The target was a bacterial acetyltransferase of the GNAT family, with this sequence: MPNTLFAVQIICEGVPIGMGRVIGDGGSFYQVVDIAVLPAHQGRGLGKRIMAAISDFIAREVPESAYVSLIADGEAYRLYEQFGFALTAPASQGMALKKTAG

The starting binder was a nanobody: QWQLVESGGGLVQAGGSLRLSCTASGFTVSDYDMGWYRQTAGNEREWVAFIDIGGDTDYADSVKGRFTISRDNAKNTVYLQMNSLKPEDTAVYYCATLLVLSSGIFTLAFYWGQGTPVTVSS

The target site comprised strand residues Phe6 to Cys12 and Ile17, loop residues Glu13 and Gly43 to Gly45, and helix residues Leu46, Lys48, Arg49 and Ala53. Numbering is sequential along each chain, not an antibody scheme. All mutations were in the binder, and each trial was compared with the baseline, the best design up to that point. All structures and binding outcomes came from computation, not measurement.

## Trial 1

In CDR3, p.Leu98Tyr/p.Thr107Phe replaced a leucine resting on target Arg49 and a threonine that hydrogen-bonded to target Gln9 and touched Ile11. The variant ranked far worse and could not be placed reliably. Either new ring may have crowded the interface.

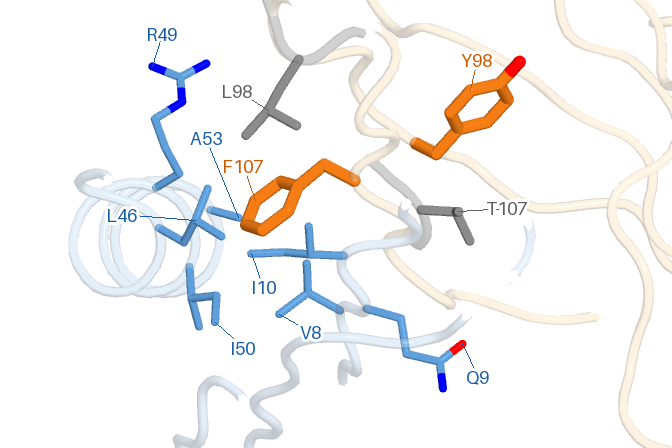
Mutations p.Leu98Tyr/p.Thr107Phe, with old side chains gray, new ones orange, and target residues including Gln9 and Arg49 blue. Dashes in these pictures mark polar contacts in a single prediction; some don't hold up in repeat predictions, and the text doesn't count them.

## Trial 2

The pair p.Leu98Val/p.Phe106Leu shortened the residue touching target Arg49 and removed a ring lying against target Phe6, Val8 and Ala53. Predicted affinity decreased. No dependable complex emerged, but smaller side chains plausibly covered these surfaces less well.

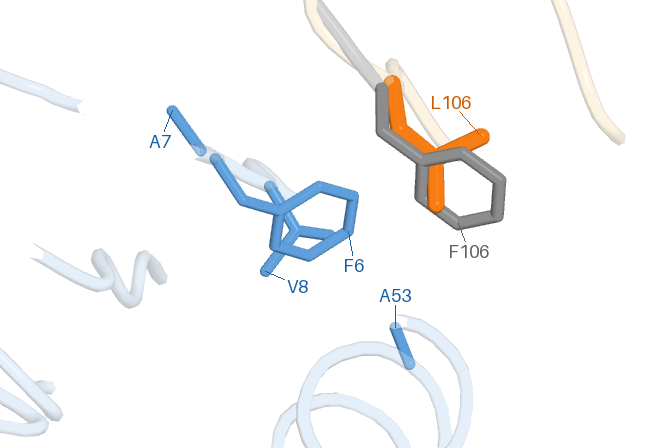
Mutation p.Phe106Leu with target Phe6, Val8 and Ala53.

## Trial 3

With p.Phe106Ile/p.Leu108Thr, the same ring was replaced along with a leucine contacting target Ile10 and Arg49. This was computed to be strongly unfavorable, and the binding mode was uncertain. Loss of nonpolar surface was a possible cause.

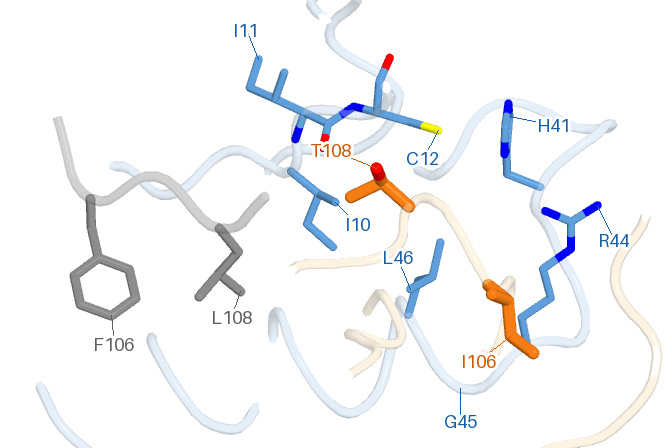
Mutations p.Phe106Ile/p.Leu108Thr, overlaid on the baseline pose, with target Ile10, Ile11 and Arg44.

## Trial 4

Mutations p.Ile105Gly/p.Thr107Gly removed side chains that met target Ala7, Gln9 and Ile11. Predicted affinity fell sharply, with no credible placement. The glycines may also have loosened a CDR3 segment whose backbone paired with the target strand.

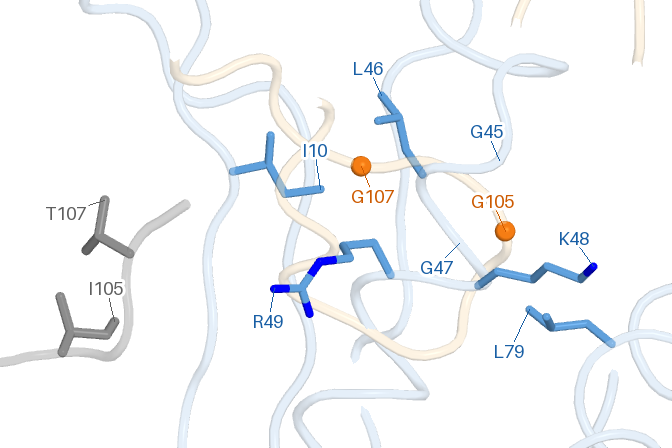
Mutations p.Ile105Gly/p.Thr107Gly, overlaid on the baseline pose, with target Ile10, Leu46 and Arg49.

## Trial 5

The set p.Asp58Leu/p.Phe106Trp/p.Leu108Ser changed a CDR2 aspartate grazing target Gly43, the ring on target Phe6 and the leucine on target Ile10. It ranked far worse and gave no trustworthy complex. Tryptophan may have been too bulky, or serine too small and polar.

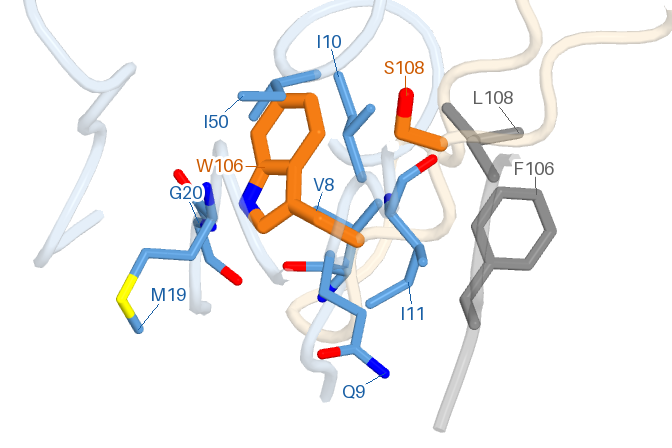
Mutations p.Phe106Trp/p.Leu108Ser, overlaid on the baseline pose, with target Val8, Gln9 and Ile10.

## Trial 6

In p.Ile53Glu/p.Phe106Tyr/p.Leu108Ile, a CDR2 isoleucine without a stable partner changed alongside the residues covering target Phe6 and Ile10. The variant ranked better and became the baseline. Binder Glu53 formed a salt bridge with target Arg49, Tyr106 preserved the ring's contacts, and Ile108 additionally reached target Val8. Charge pairing and fuller packing could both have helped, although no mutation was isolated.

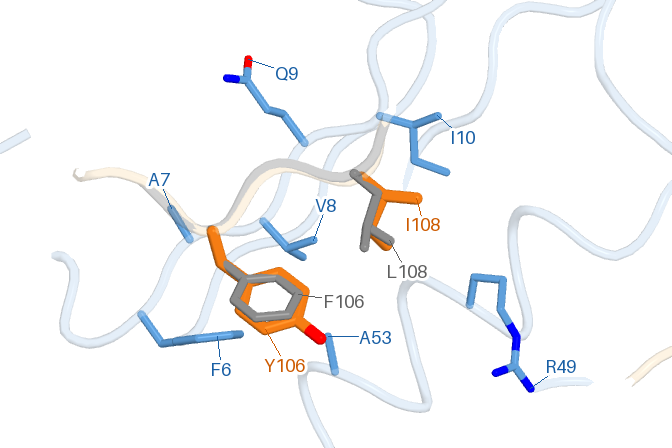
Mutations p.Phe106Tyr/p.Leu108Ile with target Phe6, Val8, Ile10 and Arg49.

## Trial 7

Mutations p.Glu53Trp/p.Ile105Ala/p.Phe110Ile replaced the acid paired with target Arg49, an isoleucine on target Ala7 and Gln9, and a CDR3 ring on target Cys12, Ile17 and Leu46. They were predicted to diminish binding greatly. The geometry was unresolved, but lost charge and packing were likely costs.

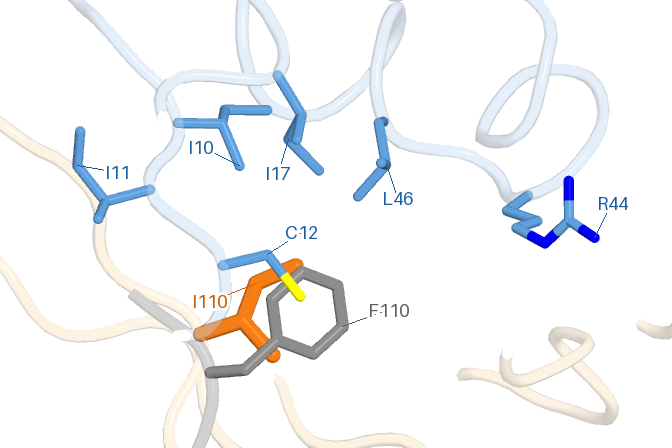
Mutation p.Phe110Ile with target Cys12, Ile17 and Leu46.

## Trial 8

The combination p.Asp33Met/p.Tyr106Ile/p.Ile108Leu altered a CDR1 aspartate salt-bridged to target Arg49 and two residues touching target Val8. It ranked far worse, without a reliable model. Since the starting binder accommodated Leu108, losing the acid or the ring seemed the likelier cause.

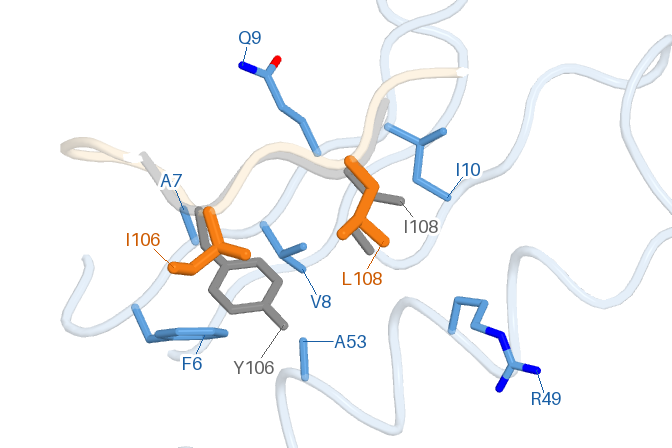
Mutations p.Tyr106Ile/p.Ile108Leu with target Phe6, Val8 and Ile10.

## Trial 9

Here p.Tyr106Phe/p.Thr107Gly restored the original ring beside target Phe6 and removed the side chain bonded to target Gln9. Predicted affinity decreased steeply, leaving the placement uncertain. Phenylalanine had made the same contacts as tyrosine, so suspicion fell on the flexible glycine.

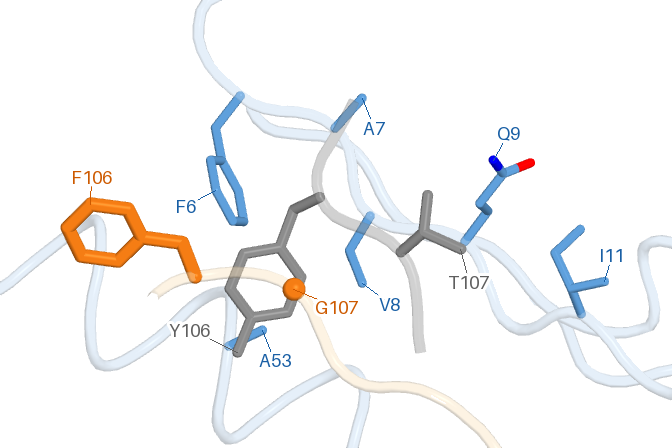
Mutations p.Tyr106Phe/p.Thr107Gly, overlaid on the baseline pose, with target Phe6, Gln9 and Ile11.

## Trial 10

Three neighbors changed in p.Ile108Leu/p.Ala109Tyr/p.Phe110Ile: the isoleucine on target Val8 and Ile10, an alanine skimming target Ile11, and the ring on target Cys12. The result was computed to be highly unfavorable. No convincing complex formed, perhaps because the reshaped segment fitted the target strand poorly.

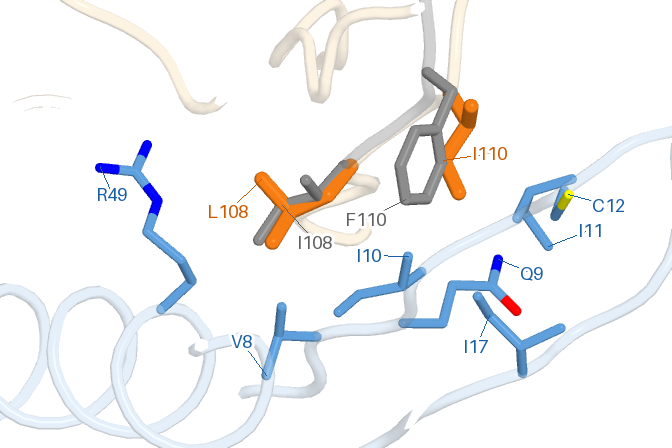
Mutations p.Ile108Leu/p.Phe110Ile with target Val8, Ile10 and Cys12.

## Trial 11

The reversions p.Glu53Ile/p.Tyr106Phe affected the acid paired with target Arg49 and the ring on target Phe6, Val8 and Ala53. The design ranked worse. Binder Ile53 found no lasting partner, Phe106 kept the ring's contacts, and binder Phe50 lost its packing against target Arg44. This suggested that the salt bridge mattered, without excluding a role for the tyrosine hydroxyl.

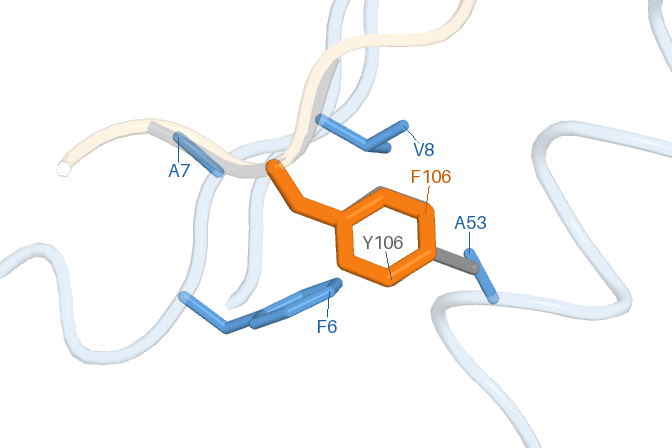
Mutation p.Tyr106Phe with target Phe6, Val8 and Ala53.

## Trial 12

Mutations p.Ile105Leu/p.Ile108Lys replaced one isoleucine on target Ala7 and Gln9 and another on target Val8, Ile10 and Arg49. Binding was predicted to diminish severely, and the arrangement was unclear. Lysine probably suited neither the nonpolar patch nor the nearby positive arginine.

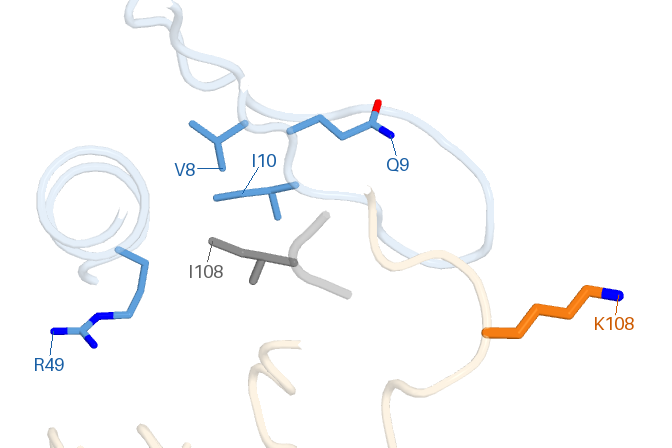
Mutation p.Ile108Lys, overlaid on the baseline pose, with target Val8, Ile10 and Arg49.

## Trial 13

The pair p.Asp58Asn/p.Ala109Tyr changed an aspartate that now lacked a consistent contact and the alanine brushing target Ile11. Predicted affinity increased, and both mutations were carried forward. Binder Asn58 hydrogen-bonded to the backbone of target Gly43, while Tyr109 remained peripheral. The amide, a hydrogen-bond donor unlike aspartate, may have supplied the gain, even as binder Phe110 lost its backbone bond to target Ile11 and its contact with Leu46.

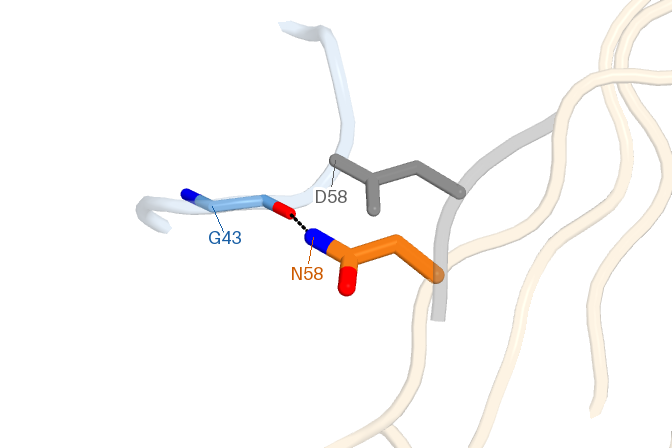
Mutation p.Asp58Asn with target Gly43.

## Trial 14

In p.Ile108Leu/p.Phe110Ile, the isoleucine on target Val8, Ile10 and Arg49 changed together with the ring on target Cys12 and Ile17. The variant ranked far worse and lacked a dependable pose. As in trial 10, altered branching or loss of the ring may have spoiled the fit despite conserved hydrophobicity.

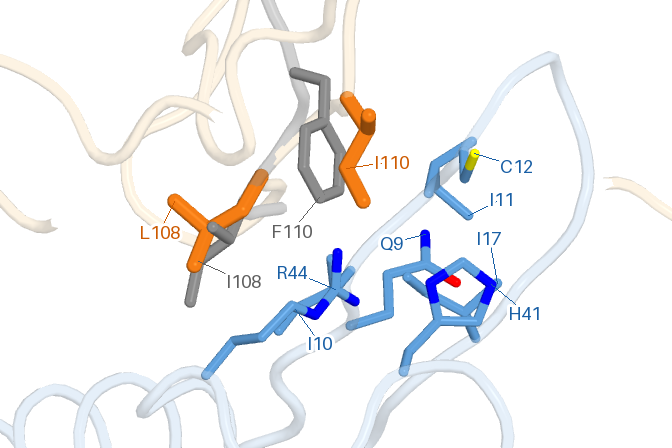
Mutations p.Ile108Leu/p.Phe110Ile with target Ile10, Cys12 and Ile17.

## Trial 15

The set p.Asp33Ala/p.Leu98Met/p.Tyr106Leu replaced an acid paired with target Arg49, a leucine then touching target Leu46, and the ring on target Phe6. It was computed to be very unfavorable, with no clear binding mode. As in trial 8, the missing acid or ring offered a plausible explanation.

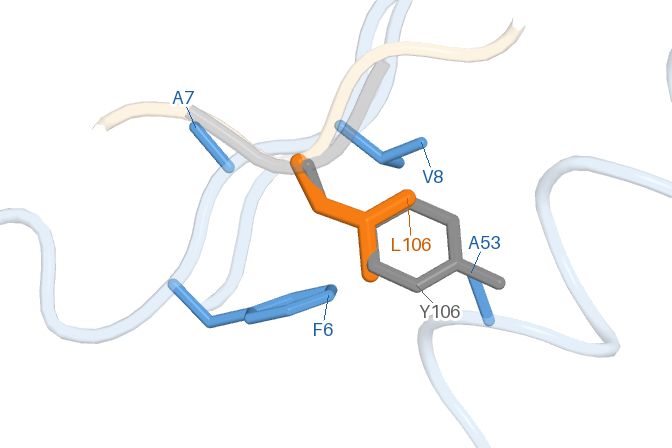
Mutation p.Tyr106Leu with target Phe6, Val8 and Ala53.

## Trial 16

Mutations p.Phe50Asn/p.Phe110Tyr changed a CDR2 ring lying against target Arg44 and the CDR3 ring on target Cys12 and Ile17. They were predicted to boost binding and entered the baseline. Binder Asn50 hydrogen-bonded to the backbone of target Arg44, while Tyr110 retained only the Cys12 contact. Binder Asn58 traded its hydrogen bond for packing against target Gly43 and Arg44. A small amide at position 50 may have suited this loop's backbone, although its effect was not separated from the tyrosine's.

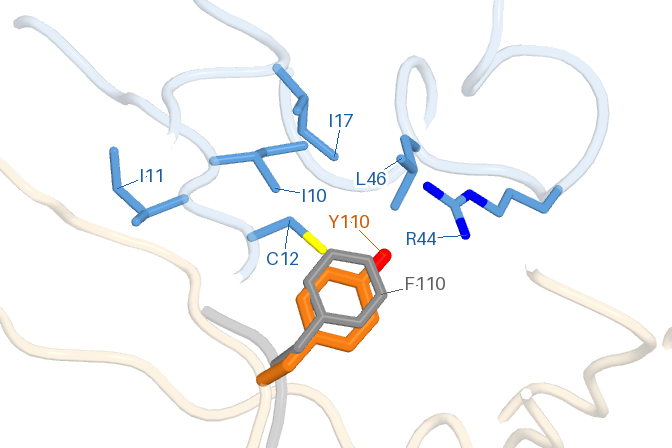
Mutation p.Phe110Tyr with target Cys12 and Ile17.

## Trial 17

With p.Tyr106Asn/p.Tyr110Leu, one ring was removed from target Phe6, Val8 and Ala53 and another from target Cys12. Predicted affinity decreased. Binder Asn106 kept only its contact with target Phe6 and its backbone bond to Gln9, whereas Leu110 added target Ile17 and a backbone bond to Ile11. The loss therefore probably arose at position 106.

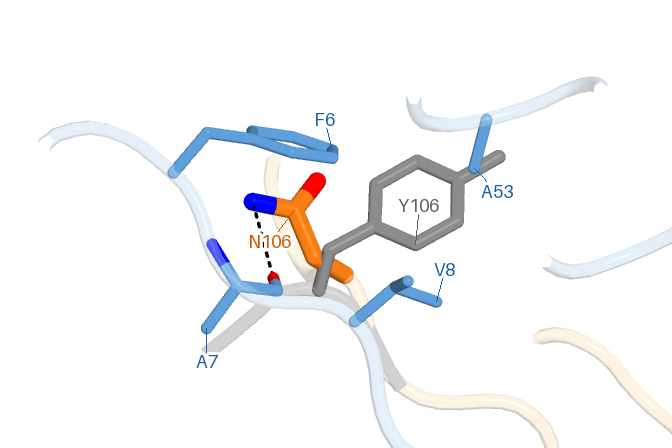
Mutation p.Tyr106Asn with target Phe6, Val8 and Ala53.

## Trial 18

The combination p.Asn58Glu/p.Ile108Met/p.Tyr109Ala altered the amide against target Gly43 and Arg44, the isoleucine on target Val8, Ile10 and Arg49, and the tyrosine grazing target Ile11. It ranked far worse. Binder Glu58 scarcely reached target Gly43, Met108 missed target Val8, and Ala109 stayed marginal. Binder Glu53 also lost its salt bridge to target Arg49, so several losses may have added up.

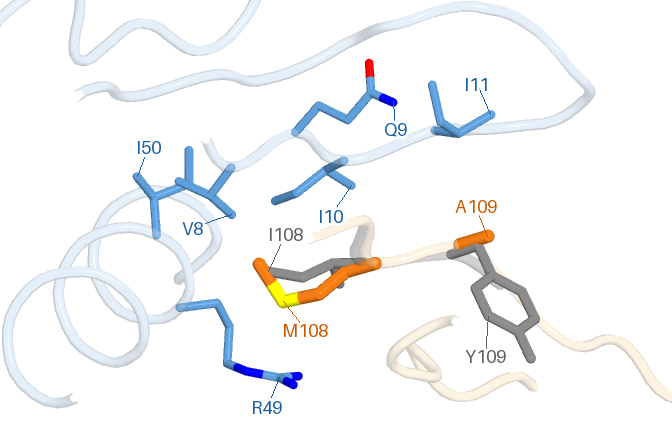
Mutations p.Ile108Met/p.Tyr109Ala with target Val8, Ile10 and Ile11.

## Trial 19

Mutations p.Asp33Gly/p.Ile105Val removed an acid bridged to target Arg49 and trimmed the side chain on target Ala7 and Gln9. Predicted affinity dropped sharply, and no reliable complex was obtained. Losing the aspartate was the larger chemical change and perhaps the costlier one.

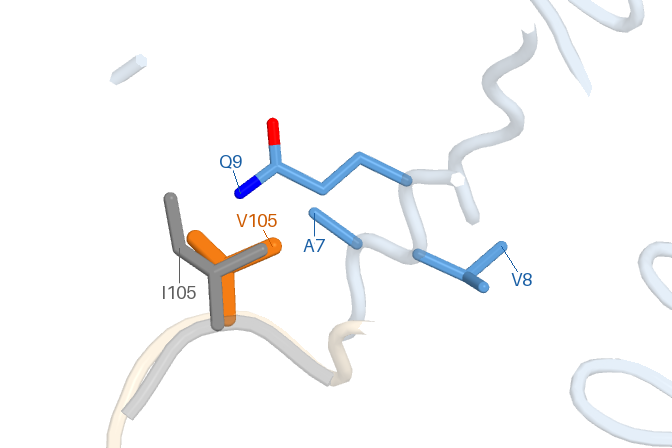
Mutation p.Ile105Val with target Ala7, Val8 and Gln9.

## Final design and target preferences

The best design came from trial 16 and ranked far better than the start, with a confidently predicted interface. It carried p.Phe50Asn/p.Ile53Glu/p.Asp58Asn/p.Phe106Tyr/p.Leu108Ile/p.Ala109Tyr/p.Phe110Tyr.

Final sequence: QWQLVESGGGLVQAGGSLRLSCTASGFTVSDYDMGWYRQTAGNEREWVANIDEGGDTNYADSVKGRFTISRDNAKNTVYLQMNSLKPEDTAVYYCATLLVLSSGIYTIYYYWGQGTPVTVSS

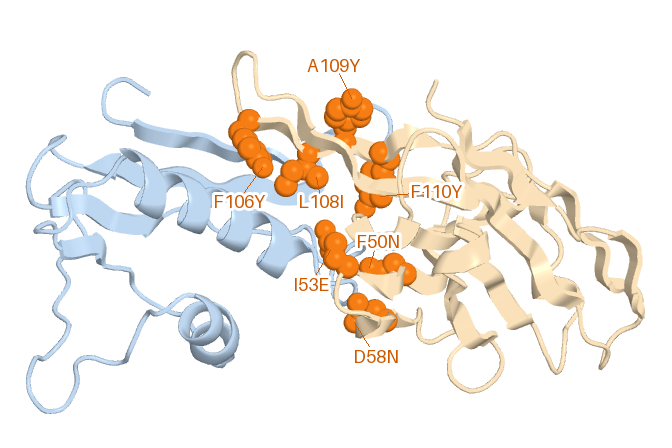
The final complex, with the target pale blue, the binder pale orange and side chains differing from the start as orange spheres.

The predictions favored a CDR3 whose backbone paired with target Ala7, Gln9 and Ile11. Along it, they favored tyrosine or phenylalanine at binder position 106 over target Phe6, Val8 and Ala53, threonine at 107 against target Gln9, and isoleucine at 108 across target Val8, Ile10 and Arg49. Every baseline also kept isoleucine at 105, leucine at 98 and an aromatic ring at 110.

Around this core, they favored acids at binder positions 33 and 53 facing target Arg49, and small amides at 50 and 58 beside target Gly43 and Arg44. Binder framework residues Arg45 and Trp112 met target Glu13, and binder Trp47 met target Arg44.

The predictions disfavored variants that removed either acid, put glycine or phenylalanine at 107, placed tryptophan or a nonaromatic residue at 106, or made 108 polar or charged. Because every trial combined mutations, these preferences for individual positions remained inferences.